Substitutions in an antibody Fv directed at protoporphyrinogen IX dehydrogenase

The target is protoporphyrinogen IX dehydrogenase [quinone] from Gammaproteobacteria: MLVSNILIIYSSVHGQTRKICEYLEQQLEAVGNTVTASSIDDVPDLAVFDKVILGASIRNGKHNPSVYEFISHNRVMLEQKVTSFFSVNLVARKPAKNTVETNPYTKAFLEKTDWRPTLLKVVAGNIDYQGYGAMDRNIIRFIMWITKGPTDANTKIEYTDWAKVETYAQEFHAL

The starting Fv is: VH: EVQLQQSGPELEKPGASVKISCKASGYTFTNHDMNWVKQSNGKSLEWIGNIDPGKGKTSYNQKFKGRATLTVDKSSSTAYMQLKSLTSEDSAVYYCARLYYGYHYFNYWGQGTTLTVSS VL: DIQMTQSPASLSASVGETVTITCRASKNIRHRLAWYQQKQGKSPQLLVYNAIFLAEGVPSRFSGSGSGTQFSLKINSLQPEDFGSYYCQHYYNDTYTFGGGTKLEIK

In silico complex, binder last:
Amino acid sequence: MLVSNILIIYSSVHGQTRKICEYLEQQLEAVGNTVTASSIDDVPDLAVFDKVILGASIRNGKHNPSVYEFISHNRVMLEQKVTSFFSVNLVARKPAKNTVETNPYTKAFLEKTDWRPTLLKVVAGNIDYQGYGAMDRNIIRFIMWITKGPTDANTKIEYTDWAKVETYAQEFHAL
Amino acid sequence: EVQLQQSGPELEKPGASVKISCKASGYTFTNHDMNWVKQSNGKSLEWIGNIDPGKGKTSYNQKFKGRATLTVDKSSSTAYMQLKSLTSEDSAVYYCARLYYGYHYFNYWGQGTTLTVSS
Amino acid sequence: DIQMTQSPASLSASVGETVTITCRASKNIRHRLAWYQQKQGKSPQLLVYNAIFLAEGVPSRFSGSGSGTQFSLKINSLQPEDFGSYYCQHYYNDTYTFGGGTKLEIK
Repeated sequence: MLVSNILIIYSSVHGQTRKICEYLEQQLEAVGNTVTASSIDDVPDLAVFDKVILGASIRNGKHNPSVYEFISHNRVMLEQKVTSFFSVNLVARKPAKNTVETNPYTKAFLEKTDWRPTLLKVVAGNIDYQGYGAMDRNIIRFIMWITKGPTDANTKIEYTDWAKVETYAQEFHAL
Repeated sequence: EVQLQQSGPELEKPGASVKISCKASGYTFTNHDMNWVKQSNGKSLEWIGNIDPGKGKTSYNQKFKGRATLTVDKSSSTAYMQLKSLTSEDSAVYYCARLYYGYHYFNYWGQGTTLTVSS
Repeated sequence: DIQMTQSPASLSASVGETVTITCRASKNIRHRLAWYQQKQGKSPQLLVYNAIFLAEGVPSRFSGSGSGTQFSLKINSLQPEDFGSYYCQHYYNDTYTFGGGTKLEIK
């Protein structure tokens, strides 16, 4: 098993993507890697890293445009490294839509860029209505109402499958 | 279940053309690129080409460029490979193979179509 | 283009033995390699992707290893259903390339 200098980049709206990245960081460090985690708005020089993970959440039906700008600007460098992308979204809470093949947001990602990371994942997010701004709370509650999900204003549900995230870290380390 | 059902065996003469079909089921046809692979003498595998069934974009192995044509019919979820100007060296088994979503590997294959080219 | 050199071309082994098949790329292809199994009279099936990950439903007695230019497929404790042909494959510059194959026969 190689140990590596790993950069984890998150594009997070409500903190769950950052939390998943922090767990990935912990898992990867535990097996000997040197890991740096940073926001997509403050990315260090890629040249010093062997591996890169990019995690992005969904807001208003899309990943933040900065995700695609980052990929475009760094495309040549990313092609020289072991890389992974994961999408965090509430649709992935549903078993029928919790794989890269079945999730609409991984489809949207693959249609919007021709970058193909070494490893692709999708991870379910969480609901924490009290932690949202009023606009996001109302949008998410409406979407949940349509999809027969929870709408109670005090709802706090962890859909993230942390065993899957642990397995993801193991897979990425092995690359 | 994902299935790729290919058309039956073909017998052709040198100089003719052949069109082999691959009917897909069990998944969204336009989400996965379709590929064609030639197997000669029961051993050698050669990639022929790729088609994006949503956009119609194709790419070909240079060895087959100009002779192979890949098309799709979205309404029937069917991919086609046409091979023209046949020679005896085209006698082989031909497979369609579905691209693994988001990767560059083939996770489902058709059953194969045997082409025999003889005088 | 990238050449794939697969060895051995053929291999005889008994049930219960452990065998290793290798694939060498002419250039560094990182982890961009797959292994396929083709049982006699059947189409190929994906065994390993990204050099090291087992495809769904593949028994754990199979393992892939390597990166860069040197890759191996290891089969522990051969079973009767494991005999057949094995192929490596990579993707580079819009081109898919297969190794020459390894025929694994029962001794």

The site on the target includes helical residues E79, Q80, K107, L110, E171 and A174, strand residues V82, L119 and L120, and loop residues K81, V100, E101, R116, T118 and L175. Antibody residues are marked VH or VL and numbered sequentially along each chain. All structures and outcomes here are computed, and no affinity has been measured.

Step 1. VL H31I and VL N50F replace a CDR-L1 histidine that rests against target L175 and a CDR-L2 asparagine that hydrogen-bonds to the target T118 backbone. The variant comes out far behind the starting design in the prediction and has no reliable pose. Phenylalanine cannot form a side-chain hydrogen bond, a plausible cost, although the two effects cannot be separated.

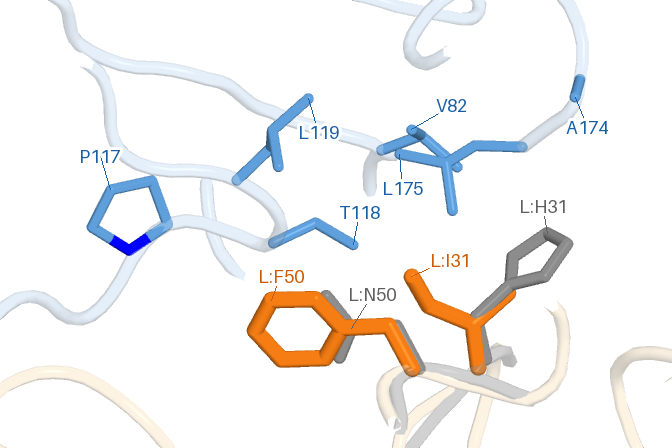
VL H31I and VL N50F near target T118 and L175, with old side chains gray, new ones orange and target residues blue. The close-ups each come from a single predicted structure, whose polar contacts are dashed; a bond that most other predictions lack is treated as absent in the text.

Step 2. VH Y103N shortens a CDR-H3 residue that hydrogen-bonds to the target L120 backbone. The prediction puts it far behind, with no dependable placement on the target. Asparagine is polar but probably too short to reach that strand.

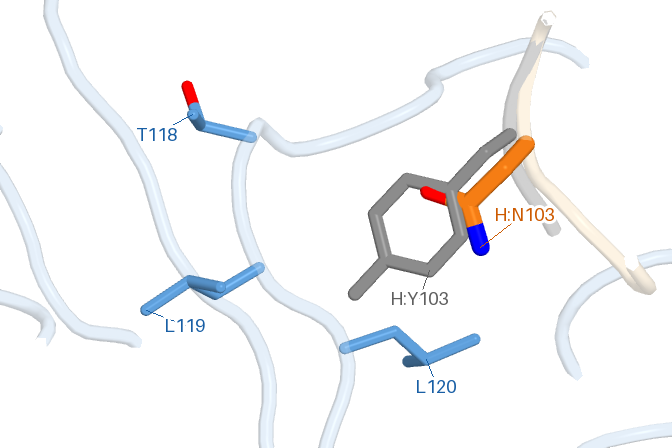
VH Y103N with target T118, L119 and L120.

Step 3. VH Y100M changes a CDR-H3 residue with no stable target contact, while VL H31N changes the histidine against target L175. The pair comes out ahead and becomes the running best. VL N31 still meets L175, and VH M100 forms no lasting contact. VH H32 and R98 lose their packing and salt bridge, respectively, with target E101, and VH Y101 leaves target K107. These contacts do not explain the gain, and neither substitution can be credited alone.

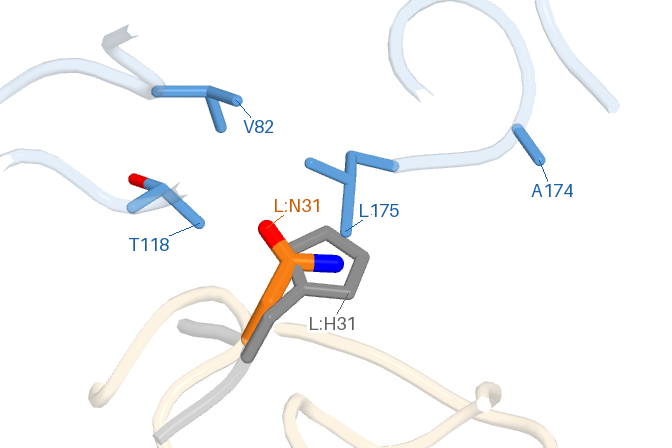
VL H31N with target V82, T118, A174 and L175.

Step 4. VH Y103T replaces the tyrosine bonded to target L120, and VL R32K replaces a CDR-L1 arginine that forms a salt bridge with target E79. This variant falls behind the running best. Lysine keeps the salt bridge, whereas threonine has no consistent contact, making the lost tyrosine the likelier cause.

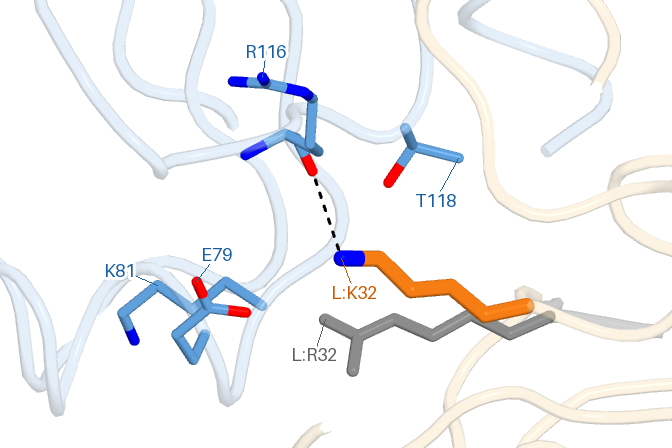
VL R32K with target E79, K81, R116 and T118.

Step 5. VL F53L exchanges a CDR-L2 ring lying against target E171 and L175 for a smaller aliphatic group. It comes out far behind in the prediction. No credible pose emerges, so the cause is unclear, though this version of the Fv may depend on the ring's broad packing surface.

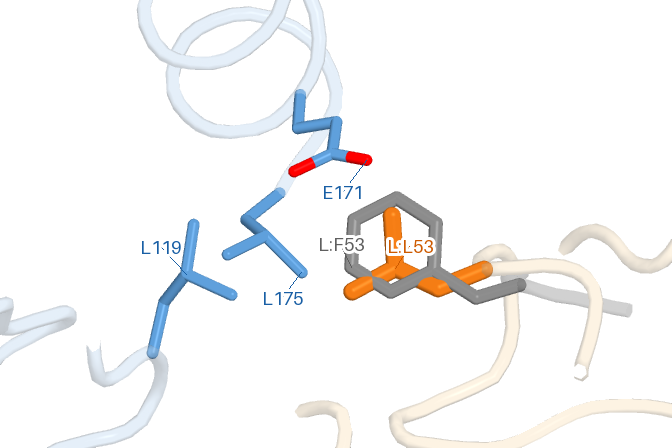
VL F53L with target L119, E171 and L175.

Step 6. VH Y101L alters a CDR-H3 residue that contacts target V100, E101 and L110. The prediction places it ahead, and it joins the running best. Leucine gives up V100 but keeps the other two. VH N31 packs against target K107, and the VH H32 contact and VH R98 salt bridge with target E101 return. The smaller hydrophobic side chain may let neighboring residues settle closer to the target.

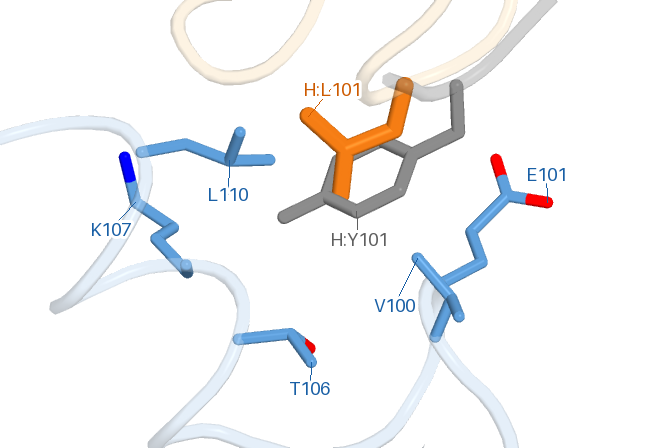
VH Y101L with target V100, E101, K107 and L110.

Step 7. VH Y103W enlarges the tyrosine, which now lies against target L119 and L120 while bonding to the L120 backbone. The variant lands far behind and cannot be placed reliably. Aromatic character alone appears insufficient, since tryptophan is bulkier and lacks the terminal hydroxyl.

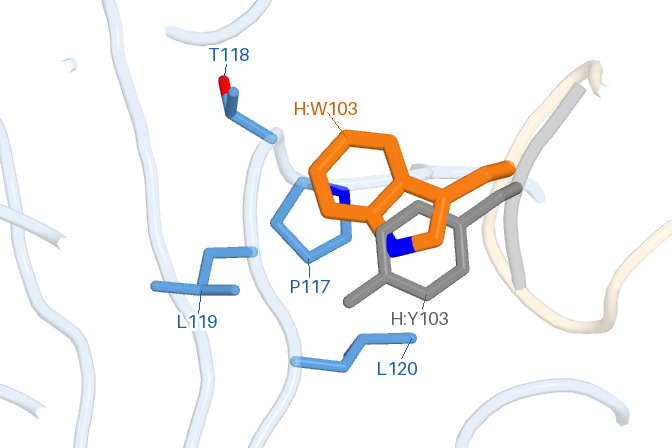
VH Y103W with target P117, T118, L119 and L120.

Step 8. VH N31H changes the CDR-H1 residue packed against target K107. It comes out level in the prediction and is not carried forward. Histidine makes the same contact, suggesting that either polar side chain fits here.

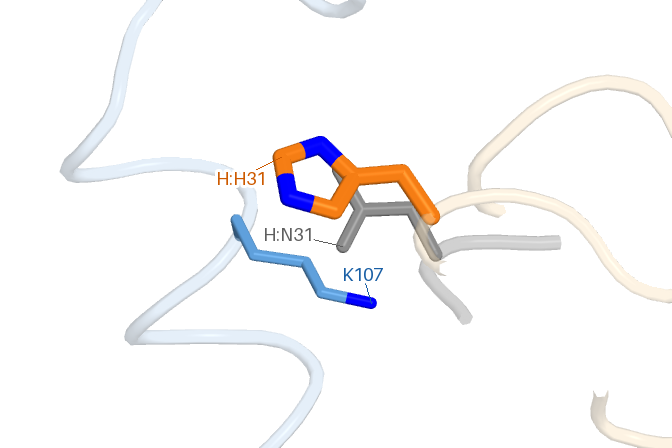
VH N31H with target K107.

Step 9. VH Y103R puts a positive charge in place of the ring beside target L119 and L120. This design finishes far behind, without a trustworthy pose. Arginine has length and hydrogen-bond donors, but a flexible, charged group probably suits two leucines poorly.

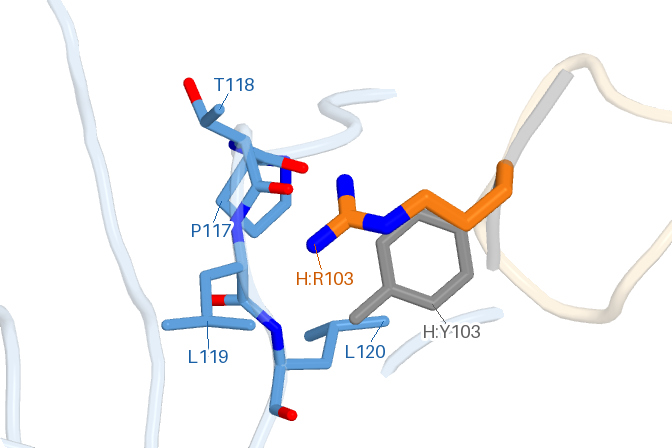
VH Y103R with target P117, T118, L119 and L120.

Step 10. In CDR-H3, VH R98E reverses the charge that pairs with target E101, and VH H104R replaces a histidine that only grazes target R116. Together they come out far behind, and the binding pose is unresolved. Each would bring like charges together, so repulsion at either position could be responsible.

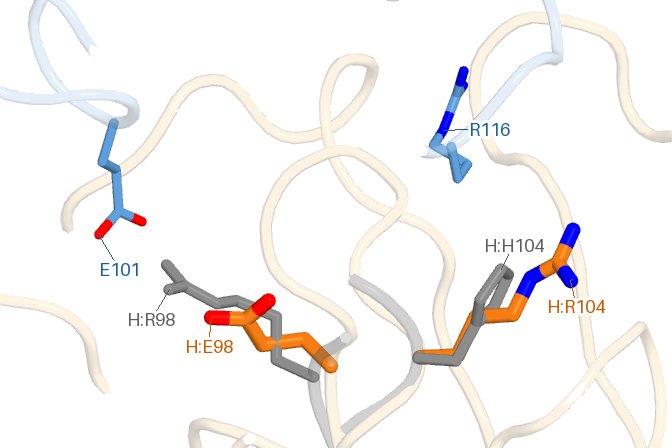
VH R98E and VH H104R with target E101 and R116.

Step 11. VH N107D adds a negative charge to a CDR-H3 residue in marginal contact with target E101. The prediction is essentially unchanged, and the running best keeps asparagine. The aspartate lies near the like charge of E101 without an evident penalty, perhaps because VH R98 offsets it.

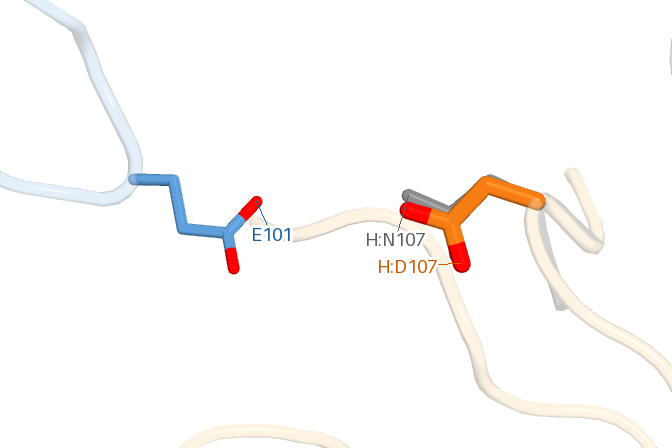
VH N107D with target E101.

Step 12. VL F53L again replaces the ring against target E171 and L175, now in a design carrying VH L101. It comes out ahead in the prediction and enters the running best. Leucine retains both contacts. The backbones of VH N31 and VH L101 gain hydrogen bonds to target K107 and E101, respectively, while VL N31 no longer packs against L175. Only VH Y101L distinguishes this variant from that of step 5, suggesting that the smaller VL residue helps once the VH side is better seated.

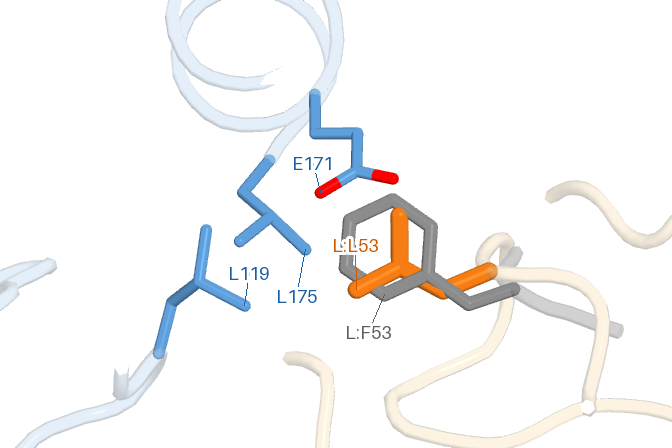
VL F53L with target L119, E171 and L175.

Step 13. VL I52G and VL L53G remove two CDR-L2 side chains that together cover target E171, A174 and L175. The result is far behind, with no convincing pose. Glycine offers no side chain for packing and may also loosen the loop, though the share of each position is unknown.

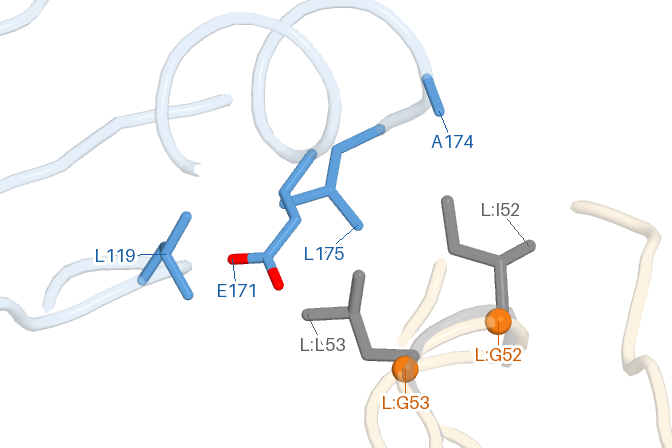
VL I52G and VL L53G with target L119, E171, A174 and L175.

Step 14. VH R98Y replaces the salt-bridge partner of target E101, and VL N31Y enlarges a residue that brushes target V82, T118 and L175. The prediction leaves the pair far behind. The pose shifts, with VL Y31 packing against T118 and VH Y98 scarcely reaching E101. VH N31 moves from target K107 to E111, VH H32 loses E101, and VH M100 meets target V100. The missing salt bridge, the added VL bulk, or both may displace the Fv.

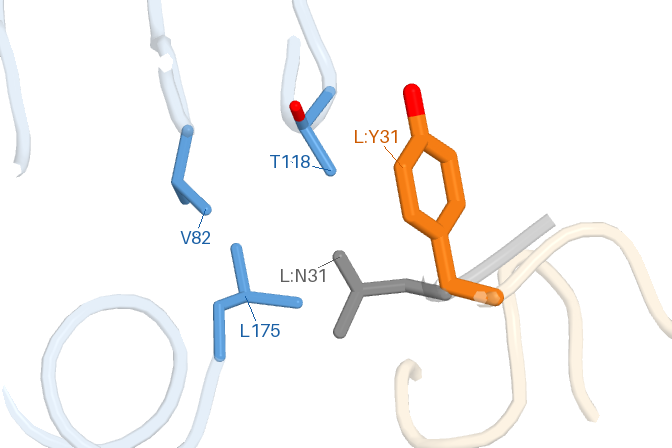
VL N31Y with target V82, T118 and L175.

The best design overall is that of step 12, carrying VH Y100M, VH Y101L, VL H31N and VL F53L. It comes out far ahead of the start, with a confidently predicted interface, and its sequence is: VH: EVQLQQSGPELEKPGASVKISCKASGYTFTNHDMNWVKQSNGKSLEWIGNIDPGKGKTSYNQKFKGRATLTVDKSSSTAYMQLKSLTSEDSAVYYCARLMLGYHYFNYWGQGTTLTVSS VL: DIQMTQSPASLSASVGETVTITCRASKNIRNRLAWYQQKQGKSPQLLVYNAILLAEGVPSRFSGSGSGTQFSLKINSLQPEDFGSYYCQHYYNDTYTFGGGTKLEIK

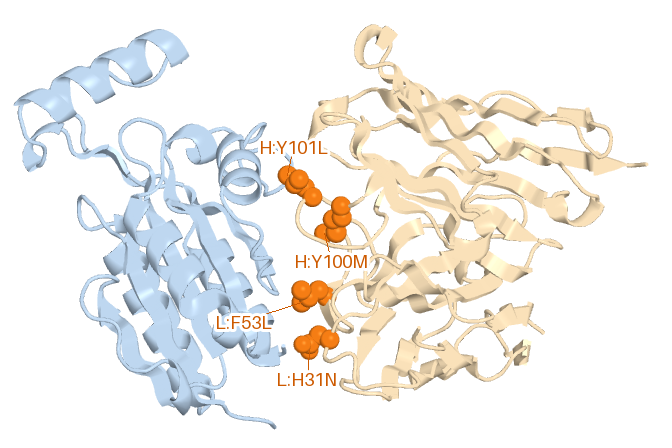
The whole final complex, with the target pale blue, the Fv pale orange and side chains that differ from the start as orange spheres.

Against this target, the predictions favor tyrosine at VH 103, whose ring covers target L119 and L120 and whose hydroxyl can reach the L120 backbone. Around target E101 they favor a positive charge at VH 98, supported by VH H32 and N107, and a compact hydrophobic leucine at VH 101 that also contacts target L110. VH 31 accepts asparagine or histidine against target K107.

On the VL side, the favored design has hydrophobic side chains at 52 and 53 against target E171, A174 and L175, with leucine preferred at 53 only alongside VH L101. VL N50 and R30 supply hydrogen bonds to the target backbone, at T118 and at E79 and K81, respectively. The predictions argue against replacing VH Y103 and, on the evidence of paired substitutions, against removing the VH R98 charge, stripping the CDR-L2 side chains or making VL 50 nonpolar.